Q: I have two sequences, a target and a 91-residue minibinder meant to hold it. The target is the Colicin D immunity protein domain-containing protein from a Deltaproteobacteria bacterium, possibly one domain of it.
Target sequence: MTKRQKECLREYITLLRDFVAGKIDSAAFETSYLKKFKTEETELPEFAFLALDRLFADVDAYCGDINLRPSTLDGIGDEELRTSAKRALSQLAQIA
Starting binder: MSEVVVLKLEEIILILNRYRARVLRASSREEGVVILTPGYAVIIDLDSREEAEELKAELEEVIASLPEHERERYTVRITKTNDVYIHLRKQ

Predicted complex (target, then binder):
């Protein structure tokens, strides 16, 4: 991996670690993660992209911050989001 | 069959480039041109759910014309903030 790729992964790992440790709440994590992923143009190895993309789908499904609209059962709560973040952190820590 | 796959990917890229001013994320850093590279995602920020659904439907129509094996490599989603996401998986 290039220096830029390693720095990019470290930034994600820091954000994930902070959320898993409870330093930031689910709402702050959601905002930060969605912005970072949606504007990320660093070319990461595919295995890292897939881990981050799976987490992106879960963060997008998180419904703790939105007005309740009882139109779907697809949302996830705080515990599920934290479990997803822990999984992604574990996957990324293997290469960092 | 690789000729059909290439032509349909080019058609998808043309659709995406109509929205290039609103692309948040692309697989290429070349200015003025959006490229969809295997293993990457393109994300486009749209103003409404209706606009997002229209783009998604257009992309899915092209994807639906591909053989099943190639169709399975594409994922098209709309986020809760009306972004259109398209990802082409590597073989």
């Amino acid at each position: 991996m290039t220096k830029r790729q390693k720095e990019c992964l470290r930034e994600y790992i820091t954000l994930l670690r902070d959320f898993v440790a409870g330093k930031i709440d689910s709402a702050a994590f959601e905002t930060s993660y969605l912005k970072k992923f949606k504007t990320e143009e660093t070319e990461l190895p595919e295995f890292a992209f897939l881990a981050l993309d799976r987490l992106f789908a879960d963060v997008d499904a998180y419904c703790g911050d939105i007005n309740l609209r009882p139109s779907t059962l697809d949302g996830i709560g705080d515990e599920e989001l934290r479990t997803s973040a822990k999984r992604a952190l574990s996957q990324l820590a293997q290469i960092a | 069959m690789s000729e059909v796959v290439v032509l349909k990917l080019e058609e998808i890229i043309l659709i995406l480039n109509r929205y290039r001013a609103r692309v948040l994320r692309a697989s290429s850093r070349e200015e003025g041109v959006v490229i969809l590279t295997p293993g990457y995602a393109v994300i486009i920020d749209l103003d409404s759910r209706e606009e997002a659904e229209e783009l998604k439907a257009e992309l899915e129509e092209v994807i639906a014309s591909l053989p099943e094996h190639e169709r399975e490599r594409y994922t098209v989603r709309i986020t809760k903030t009306n972004d259109v996401y398209i990802h082409l998986r590597k073989q």
Where do they meet?

A: On the target, helix residues Glu30, Phe37, Lys38, Phe49, Asp53, Phe56 and Asp60 do much of the work, joined by a loop running from Glu40 to Glu43. It is a largely acidic surface with greasy rings and one prominent lysine. The binder answers with strands and loops: Arg77 pairs with Asp53, Lys80 with Glu30, and Asp83 with Lys38, while Leu24, Ala41, Ile43 and Tyr85 supply packing. The structures are modelled, and every effect we discuss is read from a structure prediction model's view of the interface, not from an experiment. Whether any of these designs really binds is unknown.

Q: Trial 1 combines R18K, in helix 1, with S28P, in a loop. Neither old residue has a steady target contact. What's the likely effect?

A: Likely a loss in binding, by prediction, so the incumbent stays. The new residues make no steady contacts either. Binder Arg25 no longer packs on target Phe49, but the contacts don't show why, or which mutation matters.

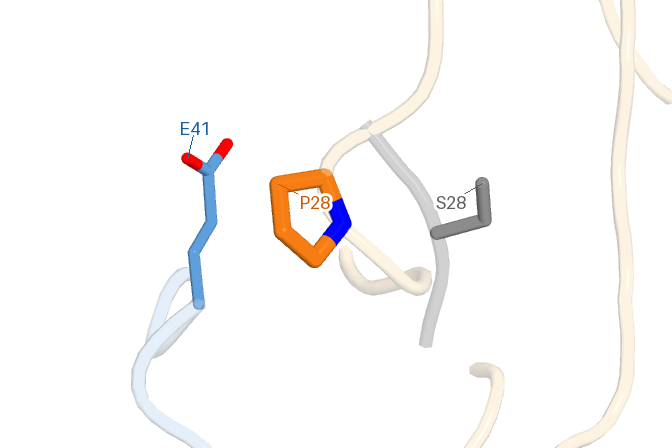
S28P in close-up near target Glu41, with the old side chain gray, the new one orange and the target blue. These views use one predicted model apiece and draw its polar contacts as dashes; the description keeps to bonds found in a majority of the models.

Q: Trial 2 brings L24A, A26V and K80E. Leu24 packs on target Lys38, Ala26 makes a backbone hydrogen bond to Glu41, and Lys80 has a salt bridge with Glu30 plus contacts at Asp60 and Tyr62. Where does this variant land relative to the incumbent?

A: Far below it, in the predictions, and it is dropped. The model settles on no reliable arrangement, so there are no new contacts to read. Glu80 would put a negative charge among acidic target residues, a plausible problem, though the three mutations can't be separated.

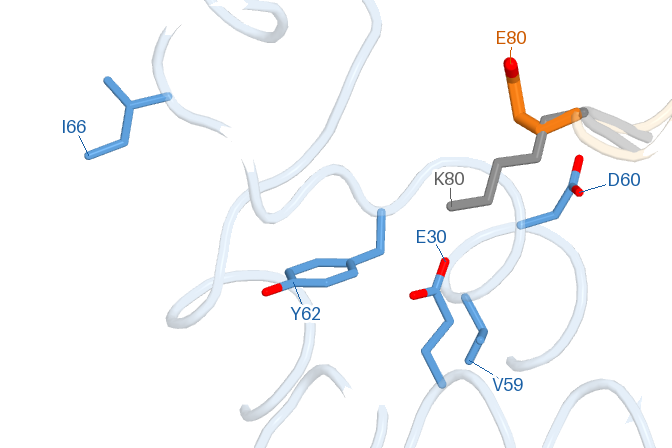
K80E in close-up, with target residues Glu30, Val59, Asp60, Tyr62 and Ile66.

Q: Trial 3 pairs R25G with D83E. The Arg25 side chain hydrogen-bonds to the backbone of target Phe37 and Glu40 and packs on Glu40 and Phe49; Asp83 has a salt bridge with Lys38. What happens to binding if we go with both?

A: It improves, by prediction, and the pair becomes the incumbent. Gly25 now bonds backbone to backbone with Glu40 and Glu43, and Glu83 keeps the salt bridge while also packing on Lys38. Arg22 gains a hydrogen bond to Lys38's backbone, and Leu24 reaches Phe37 and Phe49. Removing the bulky arginine may let strand 1 sit closer, but the two mutations are not separated.

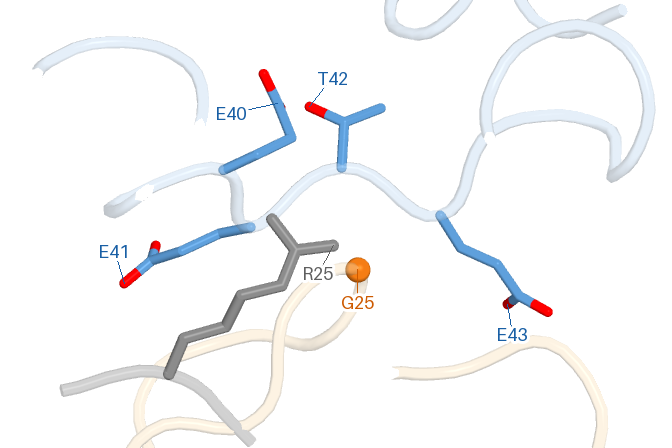
R25G in close-up, with target residues Glu40, Glu41, Thr42 and Glu43.

Q: Trial 4 adds G39N, A41G and I78R to that. Gly39 lies near target Glu46 and Phe49, Ala41 packs on Phe49, and Ile78 lies near Asp60. Does the set strengthen how the binder holds onto the target?

A: No, predicted binding gets much weaker, and the incumbent stands. The binder shifts on the target: Gly41 only grazes Phe49, Arg78 finds no steady partner, and Arg22 and Leu24 lose the contacts gained in trial 3. Losing Ala41's small greasy side chain may contribute, but this is a joint result.

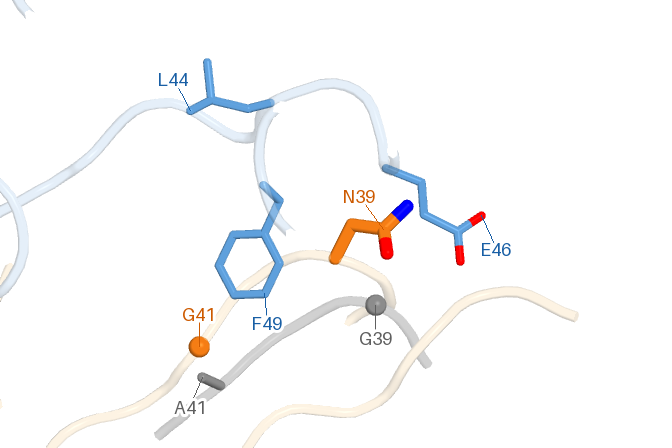
G39N and A41G in close-up, with target residues Leu44, Glu46 and Phe49.

Q: Trial 5 is a single mutation, T79K, on strand 3, where Thr79 packs on target Asp60. How does it change affinity?

A: It probably lowers it, and by a lot, according to the model, so Thr79 stays. No dependable pose emerges. Lysine's charge should suit Asp60, so its greater length is the likelier trouble.

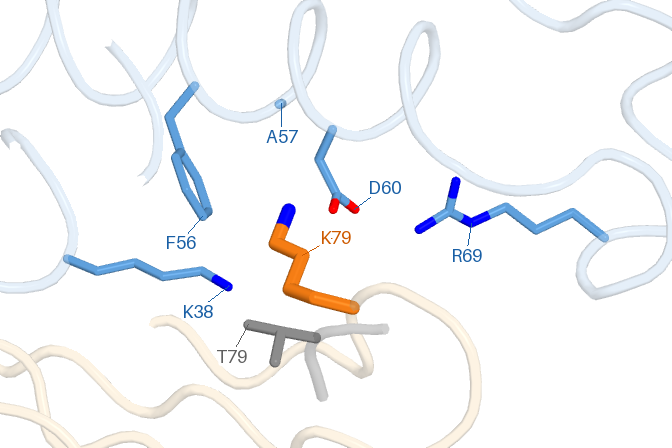
T79K in close-up, with target residues Lys38, Phe56, Ala57, Asp60 and Arg69.

Q: Trial 6 is L24I, on strand 1. Leu24 packs on target Phe37, Lys38 and Phe49. My supervisor wants to know: is this a better binder than the incumbent?

A: Yes, it's predicted to be the better binder, and Ile24 is carried forward. It packs on the same three residues, while Gly25 loses its bond with Glu43. The contacts don't explain the gain; isoleucine's general liking for strands is one possible reason.

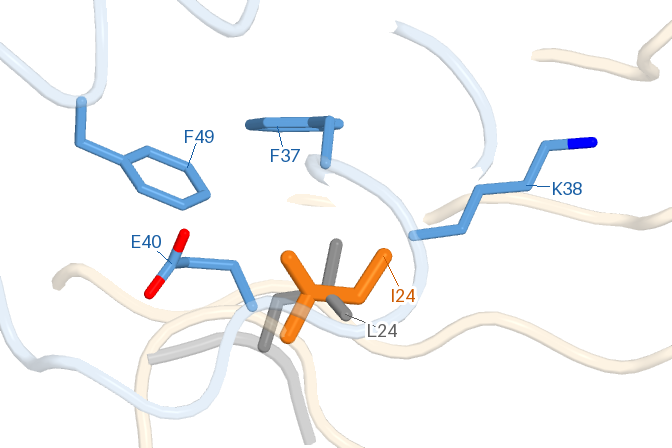
L24I in close-up, with target residues Phe37, Lys38, Glu40 and Phe49.

Q: Trial 7 tries A26D, A41E and K80W. Ala26 sits close to target Glu40 and Glu41, Ala41 packs on Phe49, and Lys80 holds Glu30 and Asp60 and bonds to Tyr62's backbone. What's the likely effect?

A: Likely a large loss in binding, as modelled, so all three are dropped. The pose can't be trusted, so new contacts go unread. Together the mutations add two negative charges and remove a positive one against an acidic surface, which probably hurts.

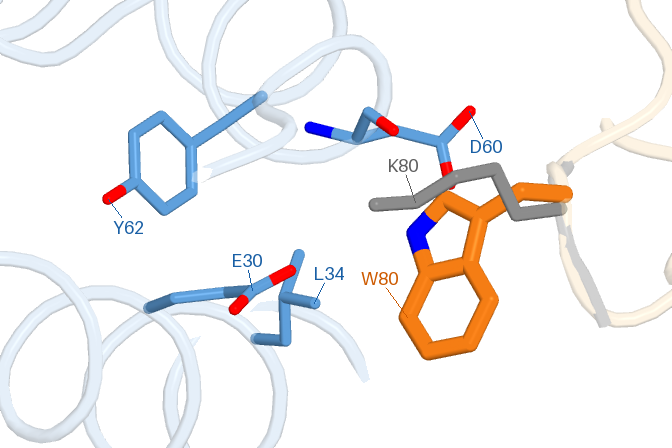
K80W in close-up, with target residues Glu30, Leu34, Asp60 and Tyr62.

Q: Trial 8 is S27P alone. Ser27, in a loop, bonds backbone to backbone with target Glu41. Where does it land?

A: Far below the incumbent, by prediction, and Ser27 is kept. Pro27 packs on Glu41 but the backbone bond is gone. Thr81 gains a hydrogen bond to Lys38, yet Arg22 loses its bond there and Ile24 loses Phe37 and Phe49. That wider loss along strand 1 is the likelier reason.

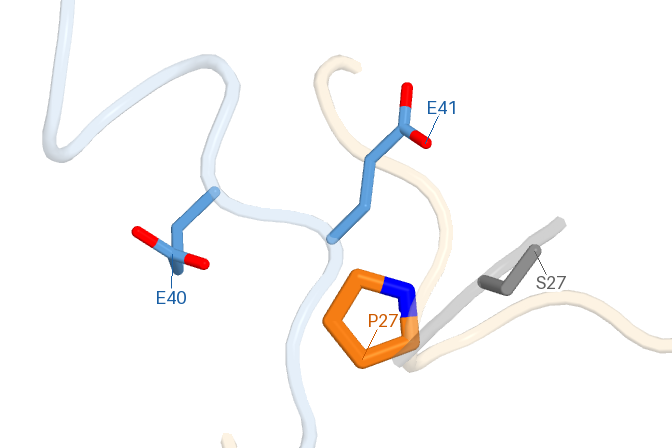
S27P in close-up, with target residues Glu40 and Glu41.

Q: Trial 9 combines G25R, A26V and I78R. Gly25 has its backbone bond with target Glu40, Ala26 lies near Glu40 and Glu41, and Ile78 is near Asp60. What happens to binding?

A: It gets much weaker in the predictions, and the incumbent stays. Arg25 bonds to the backbone of Phe37 and Glu40 and packs on Phe37 and Lys38, but Arg22 and Ile24 lose the same contacts as in trial 8. The arginine's bulk may crowd strand 1, though its two companions could share the blame.

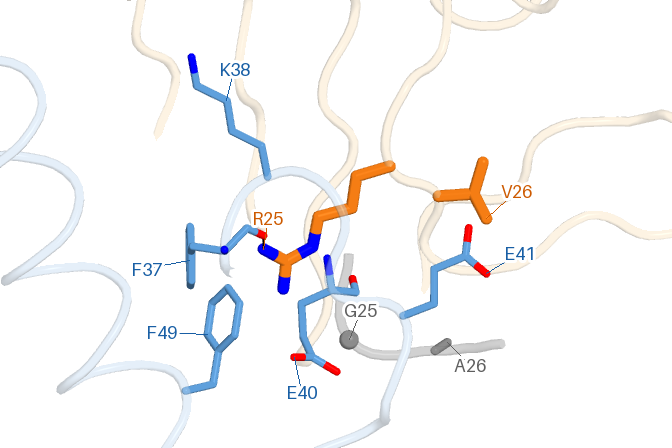
G25R and A26V in close-up, with target residues Phe37, Lys38, Glu40, Glu41 and Phe49.

Q: Trial 10 changes three contact residues: I24Y, R77Q and K80Y. Ile24 packs on target Phe37, Lys38 and Phe49; Arg77 has a salt bridge with Asp53 and packs on Ala57; Lys80 pairs with Glu30 and holds Asp60 and Tyr62. Does this strengthen the hold?

A: No, binding is predicted to be far weaker, and none is kept. The model gives no trustworthy pose. Two positive charges that pair with target acids disappear, a likely cost, but no single mutation can be singled out.

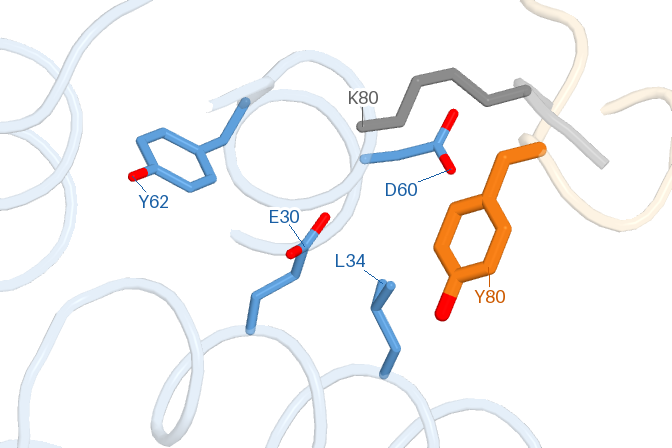
K80Y in close-up, with target residues Glu30, Leu34, Asp60 and Tyr62.

Q: Trial 11 is just A26G, in the loop near target Glu40 and Glu41. How does it change affinity?

A: It probably lowers it sharply, on the model's evidence, so Ala26 stays. Gly26 lies near Lys38 and Glu40, while Arg22 and Ile24 again lose their contacts. Glycine's extra flexibility may loosen the loop.

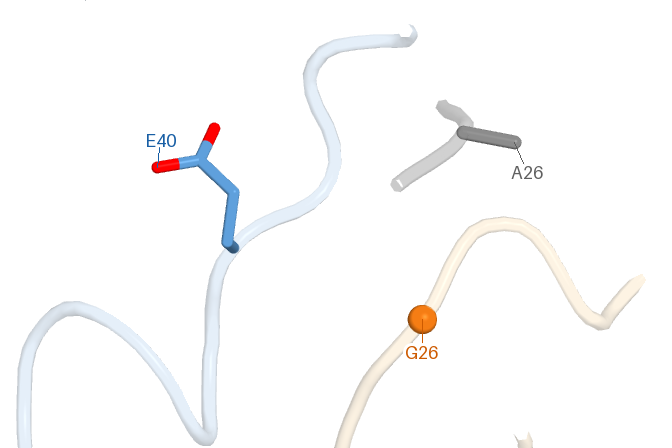
A26G in close-up, with target residue Glu40.

Q: Trial 12 is I43Q, on strand 2, where Ile43 packs on target Lys38. Is it a better binder than the incumbent?

A: No, it's predicted to be a poorer binder, and Ile43 remains. Gln43 still packs on Lys38, but Glu83 no longer does. Swapping a greasy side chain for a polar one probably costs something here.

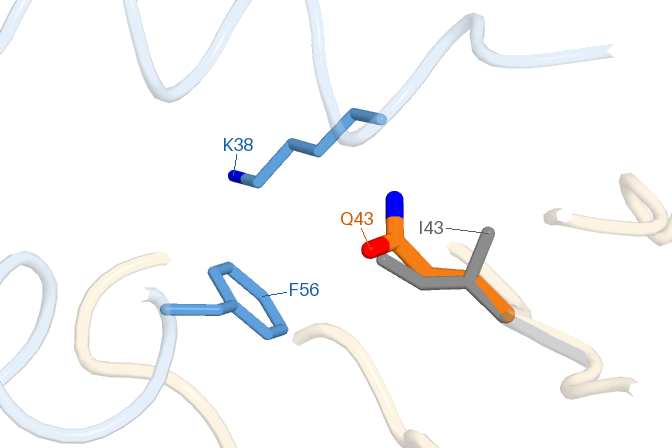
I43Q in close-up, with target residues Lys38 and Phe56.

Q: Trial 13 joins R20G and A21G, at loop positions with no steady target contact, to G25R, which replaces the glycine bonded to target Glu40. What's the likely effect?

A: Likely a large loss in binding, by prediction, and the incumbent holds. Arg25 bonds to the backbone of Phe37 and Glu40 and packs on Lys38 and Glu40. Thr79 gains Phe56 and Thr81 gains Lys38, but Arg22 and Ile24 lose out once more. Crowding by Arg25 fits, though two added glycines could also loosen the loop.

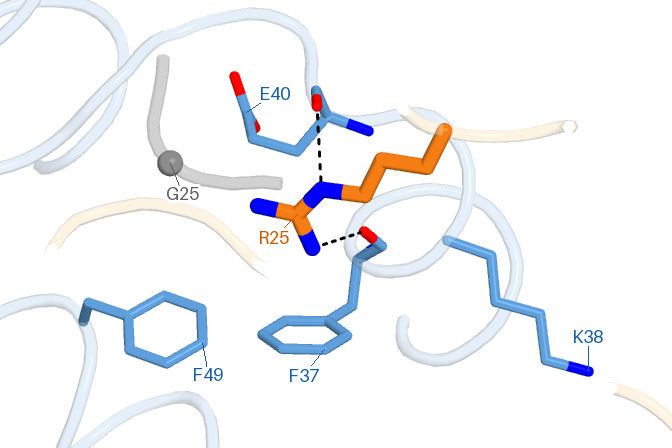
G25R in close-up, with target residues Phe37, Lys38, Glu40 and Phe49.

Q: Trial 14 puts in three prolines: S27P, S28P and V34P. Ser27 has its backbone bond with target Glu41; Ser28 and Val34 have no steady contact. Where does this variant land?

A: Above the incumbent, by prediction, so all three prolines are carried forward. Pro28 packs on Glu41, Pro27 merely lies near it, and Pro34 touches nothing steadily. Ser27's bond is lost, but Arg22 and Ile24 keep their contacts this time. Stiffer loops may help; the gain belongs to the set, since S27P alone fared far worse.

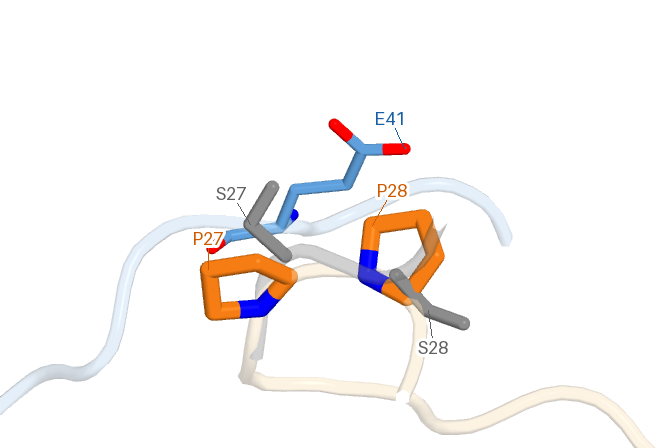
S27P and S28P in close-up, with target residue Glu41.

Q: Trial 15 is R22A with I43T. The Arg22 side chain hydrogen-bonds to the backbone of target Lys38, and Ile43 packs on Lys38. What happens to binding?

A: It is predicted to get weaker, and both old residues stay. Neither Ala22 nor Thr43 makes a steady contact, and Glu83 stops packing on Lys38. Lys90 gains a salt bridge with Glu43, which apparently doesn't compensate for two shortened side chains.

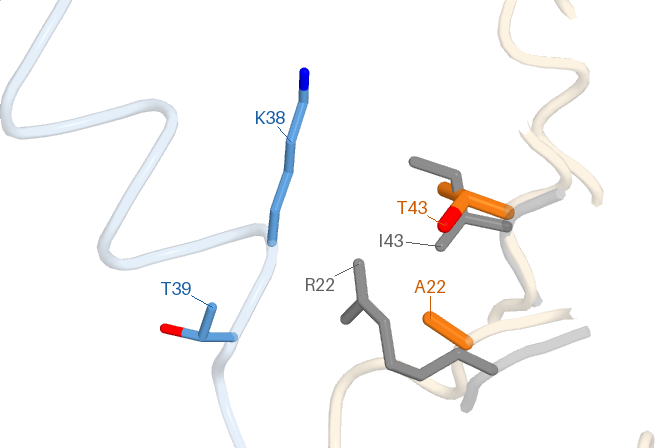
R22A and I43T in close-up, with target residues Lys38 and Thr39.

Q: Trial 16 is A26Y with Y85F. Ala26 lies near target Glu40, Glu41 and Thr42; Tyr85 packs on Phe37, Asp53 and Phe56 and hydrogen-bonds to Asp53. Does the pair strengthen the hold?

A: No, predicted binding stays roughly where it was, and the incumbent is kept. Tyr26 packs on Glu43 and Lys90 pairs with it, but Tyr40 loses its contacts there. Phe85 still packs on Asp53 and Phe56 without the hydrogen bond. Gains and losses may simply offset.

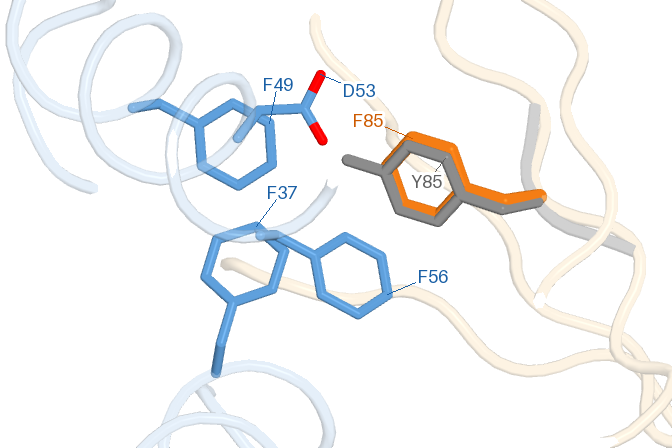
Y85F in close-up, with target residues Phe37, Phe49, Asp53 and Phe56.

Q: Which design is best overall?

A: The one from trial 14, carrying L24I, R25G, S27P, S28P, V34P and D83E. It is predicted to be far better than the start.
Final binder: MSEVVVLKLEEIILILNRYRARVIGAPPREEGVPILTPGYAVIIDLDSREEAEELKAELEEVIASLPEHERERYTVRITKTNEVYIHLRKQ

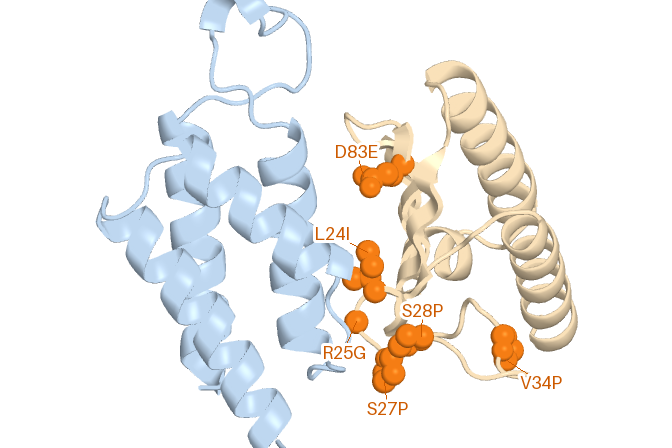
The whole final complex, target pale blue and binder pale orange, with side chains that differ from the start as orange spheres.

Q: What does this target want from a binder?

A: The predictions favor positive charge facing its acids: Lys80 at Glu30 and Asp60, Arg77 at Asp53. Every replacement at those two positions fared far worse, though always alongside other mutations. Facing target Lys38, they favor an acid at position 83; glutamate arrived in a winning pair.

Strand 1 wants a greasy, branched side chain at 24, where isoleucine beat leucine on its own, and Arg22 beside it. Position 43 also seems to want a greasy residue, since glutamine alone was worse. At 41, small alanine against Phe49 is the safe choice; glycine and glutamate appeared only in losing sets. Position 79 favors threonine over lysine.

The loop is sensitive. Glycine at 25 looks better than arginine, though never tested alone. Alanine at 26 clearly beats glycine, while tyrosine was tolerated alongside Y85F. Proline at 27 is best avoided by itself, yet was favored together with prolines at 28 and 34. Above all, avoid changes that pull Arg22 and Ile24 off Phe37, Lys38 and Phe49: each variant that lost those contacts was predicted to be far worse.